Nanobody designs against a bacterial uracil-DNA glycosylase-like domain-containing protein

Target sequence: MNKRSLYYLKAFGFEYFNDQRQIKHCNLSFKELNERIRACNLCYFSKLRKHSLMEKEAKNAKILIYQAFIDKEENESGEFFASKNKQEFLRLCKELLNLKEDEIYFSYMFKCFSNFKVDDQALKLCLPYFYNELEFVKAKIILCLGQEAFVSLGFENFQKYKGQYMRYNNALLLPSYDLEFLNKNPSFYVDFIEDIKKIKGYL

Starting nanobody, numbered sequentially along the chain: QVQLQESGGGLVQAGGSLRLSCAASGSIFSIIHMGWYRQAPGKQRELVAVIRGDITYYADSVKGRFTISRDNAKNTVYLQMDSLRPEDTAVYYCNAVVYSGGLYEYWGQGTQVTVSS

Backbone model:
Amino acid sequence: MNKRSLYYLKAFGFEYFNDQRQIKHCNLSFKELNERIRACNLCYFSKLRKHSLMEKEAKNAKILIYQAFIDKEENESGEFFASKNKQEFLRLCKELLNLKEDEIYFSYMFKCFSNFKVDDQALKLCLPYFYNELEFVKAKIILCLGQEAFVSLGFENFQKYKGQYMRYNNALLLPSYDLEFLNKNPSFYVDFIEDIKKIKGYL
Amino acid sequence: QVQLQESGGGLVQAGGSLRLSCAASGSIFSIIHMGWYRQAPGKQRELVAVIRGDITYYADSVKGRFTISRDNAKNTVYLQMDSLRPEDTAVYYCNAVVYSGGLYEYWGQGTQVTVSS
């Protein structure tokens, strides 16, 4: 039973696609990684962004929140939680989990505003930054928000696995609904709250 | 397949109360959550309240006045509507969301609630 984390990754082919030949760990400090991301022009999204977004400090985070897309307000301001909806989301997570802000690390699948579009080449170029973040952020729990974020890590069938813990590297990954889905489908807030409450027992 | 049967609608004076019921039958163990929506004439259907286990969520317009609850033994969801206002007049629909290889919605036939001033 305790060796089932590779089952999900192998069943979806993730571990073979996450081979070292396609993912290189950089010998950068966290500060150097942040500077690299802020100046990045590897893909077309660099021409769309006003600001890239990455946490300024590695934090001693208990949970990492992984999302696909920077929203318009964050792109314009360069600040996490620039929108009221994102602020309300963060407040809910803090209340349900009894966490301080410095115990939560936020990461985006795309470090640049993409107007909510996925591009496979851009993902291939940008995703290694997330792997580099994982070397600094040793959170036990990754809250993976939305289908695009879930698929980016090599998983399939988001609806089947939503709300179920999976192994991902040295952490437990929990897929749940992203904020854009919840805003459009508010009845699903009860499902989201149930997912978040599952995390409390592991913190 | 899930079937939903609603009851409890009717005519009530402003400030009064009604209790709606929705009995679920069929593949009930696949139900993720159940809730109530309403549709007033000329308006879009809107969420009123939803329940999953002990977790509830309410539209702002009904918070403090309406209470959703569930009797698991009867597979029935209730909407207690207190302090009713004329703007609560609508057809009320029971909704169930089911996971069975995908997400599916099921709706009741609707029950009319009319609040007179």

All structures and binding changes here are computational predictions, not experimental observations.

The first candidate is p.Val50Pro in CDR2, where the binder's valine rests against target Ser187 and Val190. The predicted outcome is a gain in binding. Proline keeps both contacts, so the benefit may come from its compact ring or a stiffer backbone. This candidate becomes the parent sequence.

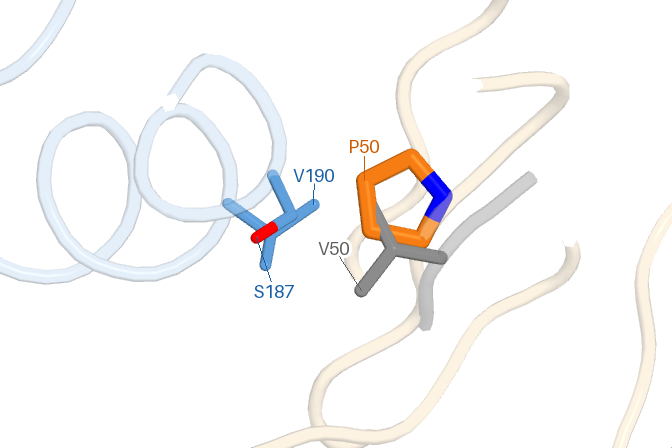
p.Val50Pro beside target Ser187 and Val190, with the old side chain gray, the new one orange and target residues blue. In every panel, a dashed line is a polar contact in that particular model; some don't hold up in repeat predictions, and the text doesn't count them.

The substitution p.Gly53Arg replaces a CDR2 glycine that has no steady contact with the target. Placed in the parent sequence, it severely impairs predicted binding. No reliable bound arrangement emerges, perhaps because the turn needs glycine's flexibility or lacks room for arginine. Gly53 stays.

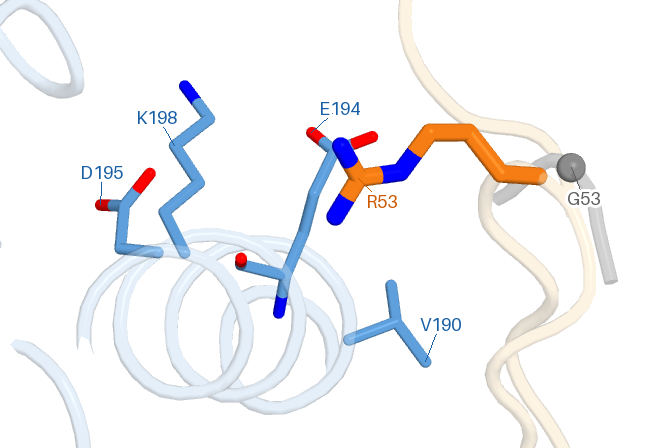
p.Gly53Arg overlaid on the parent's pose, with target Val190, Glu194, Asp195 and Lys198.

In p.Ile51Arg + p.Leu103Gly, the CDR2 isoleucine only grazes target Val190, while the CDR3 leucine lies against target Gln159 and Phe188. Modelled binding moves sharply downward, and the pair is dropped. The model cannot place this binder with confidence. A charge at a usually inward-facing position could be responsible, as could the loss of leucine's packing.

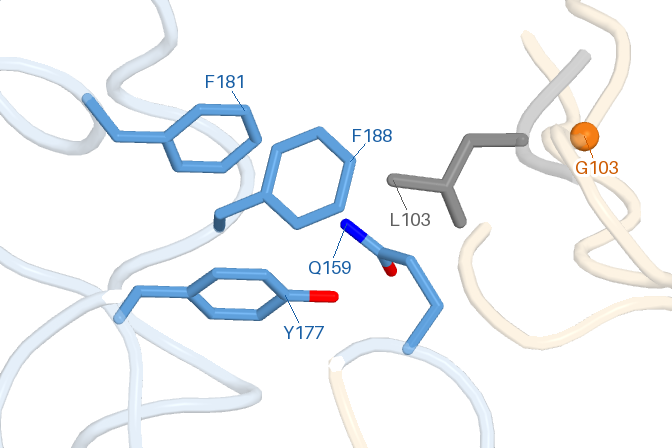
p.Leu103Gly overlaid on the parent's pose, with target Gln159, Tyr177, Phe181 and Phe188.

Next is p.Arg52Ile. This CDR2 arginine forms salt bridges with target Asp191 and Glu194 and packs against Val190, though it also sits near the like-charged Lys162. The candidate is predicted to bind far more loosely than the parent sequence and is set aside. It has no dependable pose. Isoleucine probably puts branched, nonpolar bulk beside the acidic residues without compensating their charge.

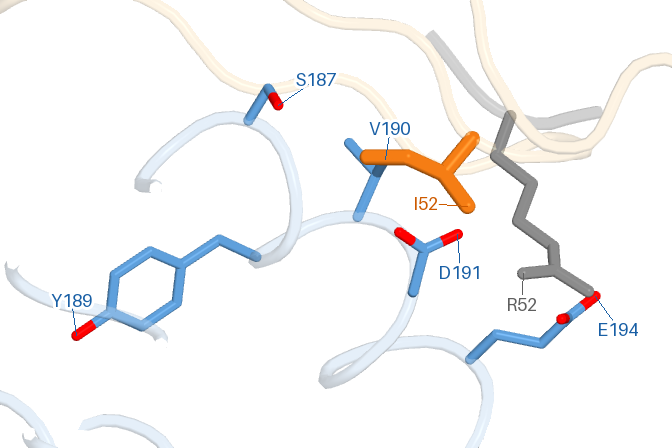
p.Arg52Ile overlaid on the parent's pose, with target Val190, Asp191 and Glu194.

The candidate p.Arg52Met + p.Tyr99Leu replaces the same arginine along with a CDR3 tyrosine that leans on target Gln159. The computed result is a large loss of binding, so neither is kept. The bound position is again uncertain. Methionine may suit the acidic patch as poorly as isoleucine, but the share due to Leu99 is unknown.

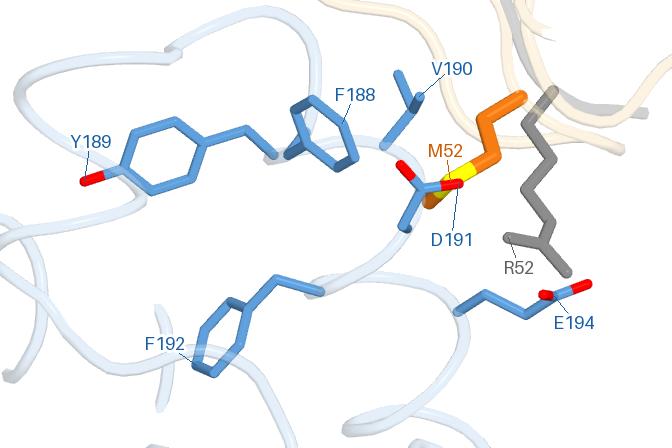
p.Arg52Met overlaid on the parent's pose, with target Val190, Asp191 and Glu194.

With p.Ile51Trp + p.Thr56Ala, both changes fall on CDR2 residues that just brush target Val190. Together they greatly weaken predicted binding, and the parent sequence stands. No convincing complex forms in the model. Such faint contacts do not explain this, though tryptophan might crowd the binder's interior and distort the loop.

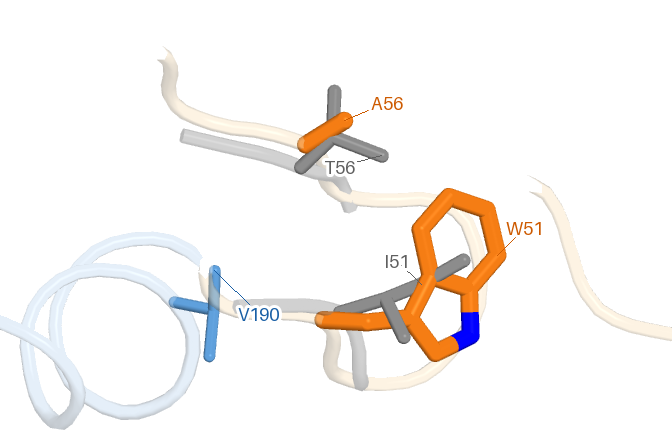
p.Ile51Trp + p.Thr56Ala overlaid on the parent's pose, with target Val190.

The pair p.Ile32Gln + p.Tyr99Asn alters a CDR1 isoleucine in marginal contact with target Asp191 and the tyrosine resting on target Gln159. Per the model, binding moves upward. Gln32 hydrogen-bonds to target Tyr177 and Asp191, Asn99 hydrogen-bonds to the backbone of Gln159 while still packing against it, and binder Leu103 now reaches target Phe181. Amide side chains seem well matched to these polar partners, although neither can be credited alone. Both enter the parent sequence.

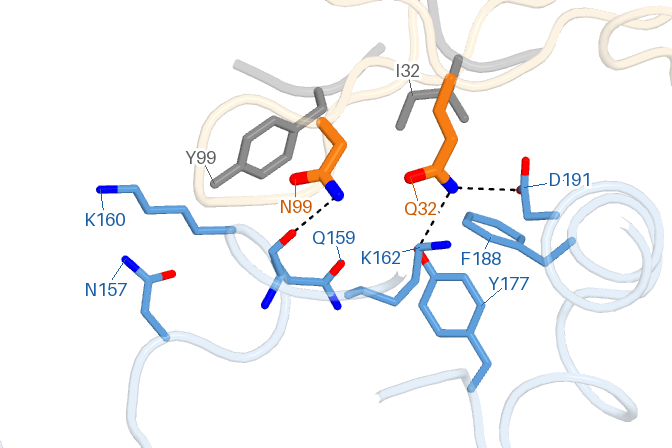
p.Ile32Gln + p.Tyr99Asn, with target residues including Gln159, Tyr177 and Asp191.

The substitution p.Tyr57Trp changes a CDR2 tyrosine that now hydrogen-bonds to the backbone of target Pro186 and packs against Tyr189 and Val190. Predicted binding is about level with the parent sequence. Tryptophan keeps Tyr189 and reaches Ile193 but gives up the hydrogen bond and Val190, apparently an even trade. Tyr57 is retained.

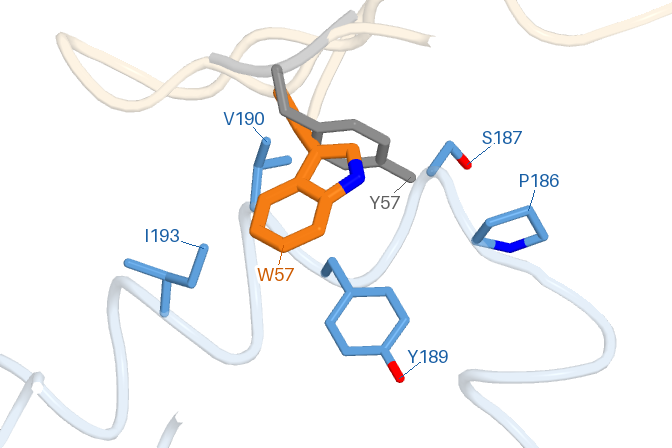
p.Tyr57Trp, with target Pro186, Tyr189, Val190 and Ile193.

In p.Pro50Tyr, the residue replaced is the proline nestled against target Ser187 and Val190. The predicted outcome is a major loss of binding, and proline stays. The model finds no trustworthy placement. Since valine and proline both fit here, an aromatic ring is probably too large for the space against the target helix.

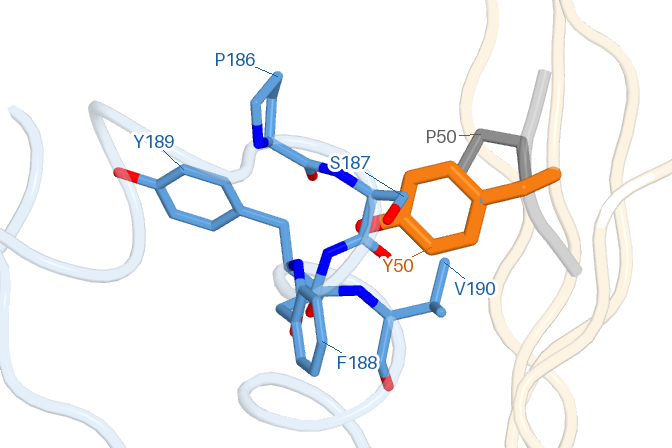
p.Pro50Tyr overlaid on the parent's pose, with target Pro186 through Val190.

The candidate p.Leu103Phe changes the CDR3 leucine touching target Gln159, Phe181 and Phe188. It leaves computed binding essentially unaltered and is not adopted. Phenylalanine keeps Gln159 and Phe188 but loses Phe181. Elsewhere, binder Tyr57 gains a hydrogen bond to target Glu88, while those from binder Tyr37 to target Ser187 and from binder Asn99 to target Gln159 disappear. One like-charge pairing (binder Arg52, target Lys162) gives way to another (binder Lys63, target Arg91). These shifts seem to cancel.

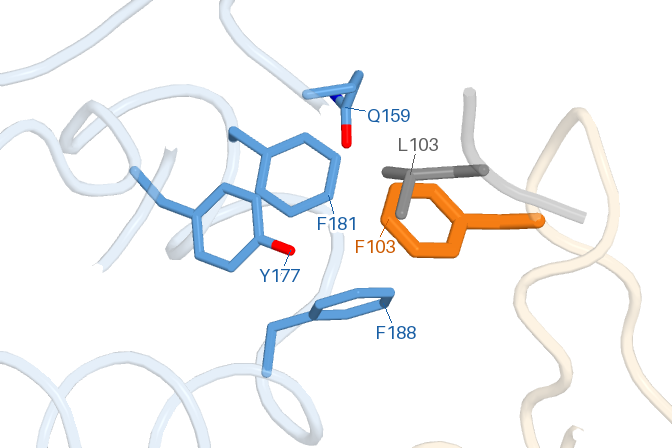
p.Leu103Phe, with target Gln159, Tyr177, Phe181 and Phe188.

The pair p.Arg52Phe + p.Tyr57Phe removes the arginine, now salt-bridged to target Asp191, and the hydroxyl of the tyrosine bonded to target Pro186. Modelled binding falls steeply, and the pair is discarded. No well-defined pose remains. Tryptophan at 57 loses the Pro186 bond without evident cost, so a nonpolar ring at 52 is the likelier cause, though it is not tested alone.

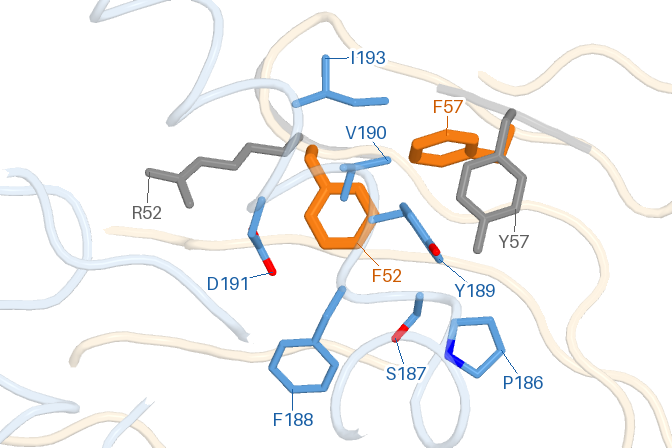
p.Arg52Phe + p.Tyr57Phe overlaid on the parent's pose, with target Pro186, Tyr189, Val190 and Asp191.

In p.Arg52Ser + p.Val97Thr, the salt-bridging arginine changes together with a CDR3 valine that packs against target Phe188. This candidate is expected to bind more loosely than the parent sequence and is not carried forward. It does keep a pose, with Ser52 touching only target Val190 and Thr97 still on Phe188. The cost may lie in the lost arginine contacts or in a hydroxyl set against a nonpolar ring.

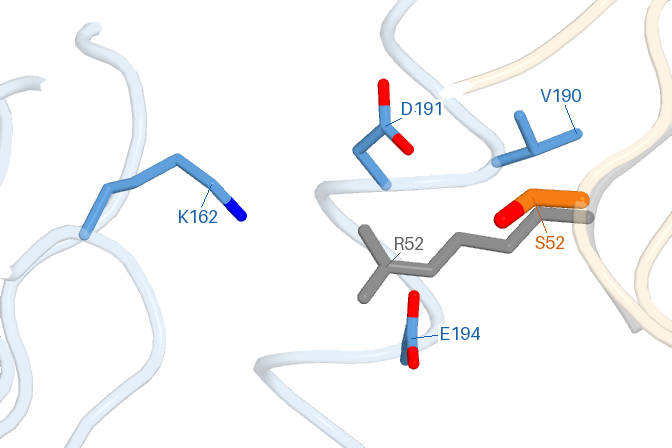
p.Arg52Ser, with target Lys162, Val190, Asp191 and Glu194.

The candidate p.Arg52Asn + p.Thr56Leu replaces that arginine and the threonine that skims target Val190. The predicted result is a heavy loss of binding, leaving the parent sequence in place. The binder cannot be positioned reliably. Asparagine may take up room without balancing the acidic patch, but Leu56 could also contribute.

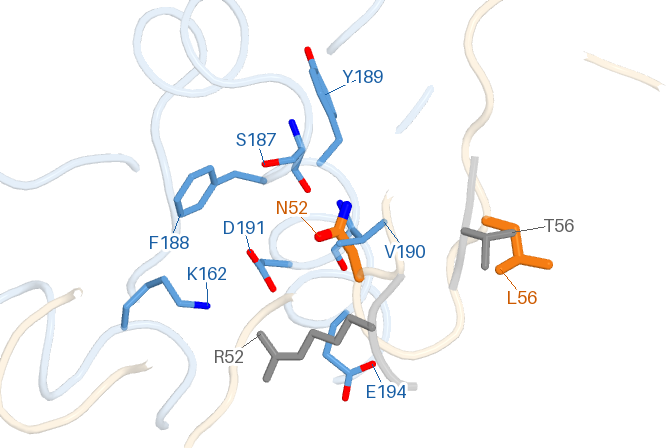
p.Arg52Asn + p.Thr56Leu overlaid on the parent's pose, with target Lys162, Val190, Asp191 and Glu194.

The pair p.Ile51Leu + p.Ile55Val alters CDR2 at Ile51, which grazes target Val190, and Ile55, which lies across target Val190, Ile193 and Glu194. It strongly impairs predicted binding, and both isoleucines stay. The new residues touch the same partners as the old, so the contacts do not account for the drop. Exact side-chain shape may matter in this loop.

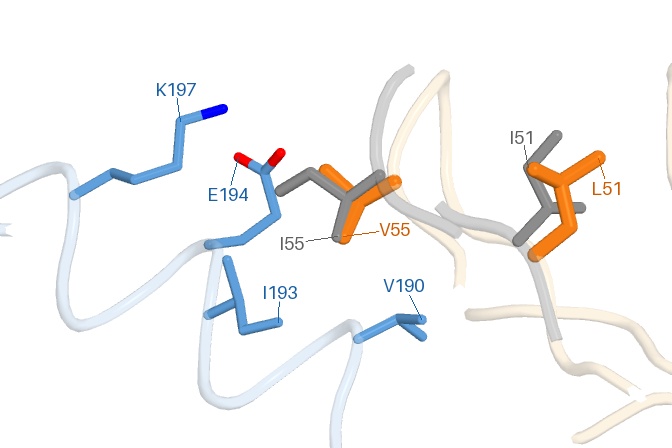
p.Ile51Leu + p.Ile55Val, with target Val190, Ile193, Glu194 and Lys197.

In p.His33Tyr + p.Tyr57Phe, the CDR1 histidine hydrogen-bonds to target Ser187 and Asp191 and packs against Phe188 and Val190, while the tyrosine bonds to target Pro186. Computed binding moves far downward, and neither change is kept. No credible pose is found. Tyrosine probably cannot reproduce histidine's close polar fit, although Phe57 may share the blame.

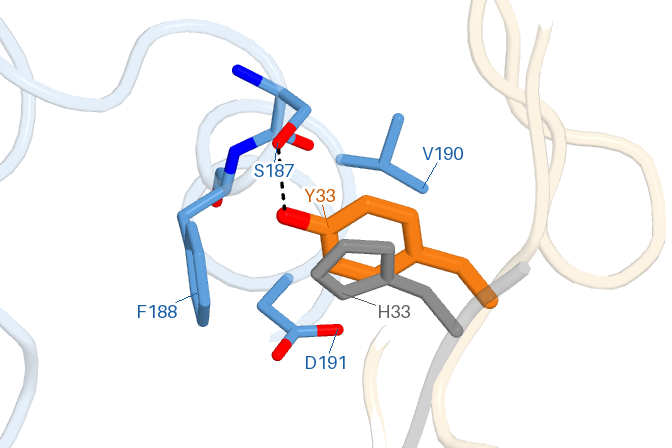
p.His33Tyr, with target Ser187, Phe188, Val190 and Asp191.

The candidate p.Arg52Gly + p.Gly102Tyr changes the arginine lying between target Asp191, Glu194 and Lys162, and a CDR3 glycine in slight contact with target Gln159. It is predicted to bind more tightly and becomes the parent sequence. Gly52 only skims target Val190 and Glu194, and Tyr102 only skims Gln159. Binder Ile55 gains target Lys197, while binder Leu103 loses target Phe181. The salt bridge thus appears dispensable. Glycine may let CDR2 settle closer, avoiding both the repulsion from Lys162 and the bulk of other replacements, but its effect cannot be separated from that of Tyr102.

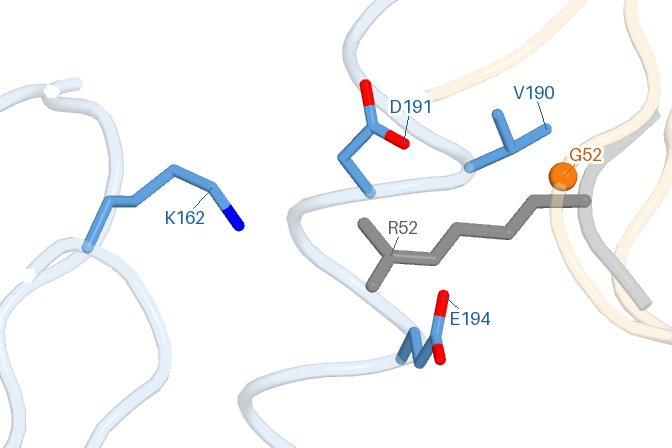
p.Arg52Gly, with target Lys162, Val190, Asp191 and Glu194.

The best design overall carries p.Ile32Gln + p.Val50Pro + p.Arg52Gly + p.Tyr99Asn + p.Gly102Tyr. It has a confidently modelled interface and is predicted to bind far better than the starting nanobody.

Final sequence: QVQLQESGGGLVQAGGSLRLSCAASGSIFSIQHMGWYRQAPGKQRELVAPIGGDITYYADSVKGRFTISRDNAKNTVYLQMDSLRPEDTAVYYCNAVVNSGYLYEYWGQGTQVTVSS

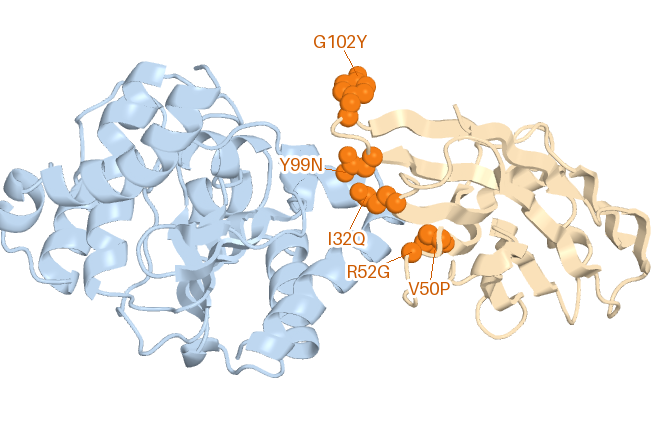
The whole final complex, with the target pale blue, the binder pale orange and side chains that differ from the start as orange spheres.

The predictions favor a binder that fits closely along the target's helical stretch from Pro186 to Lys197. Its polar anchors are binder His33, bonding to target Ser187 and Asp191, Gln32 to Tyr177 and Asp191, framework Tyr37 to Ser187, and Asn99 to the Gln159 backbone. Nonpolar cover comes from binder Leu47 on target Pro186 and Ser187, compact Pro50 and branched Ile55 around Val190, and Val97 and Leu103 on Phe188. Binder position 57 takes tyrosine or tryptophan against target Tyr189, and position 103 takes leucine or phenylalanine about equally well.

At binder position 52, the predictions favor glycine, seen only alongside Tyr102, or else arginine, and they disfavor sizeable uncharged side chains next to target Asp191 and Glu194. They also argue against an aromatic ring at 50 and arginine at 53. Binder His33, Ile51, Ile55 and Thr56 are best left alone, with the caveat that every candidate changing them carries a second substitution.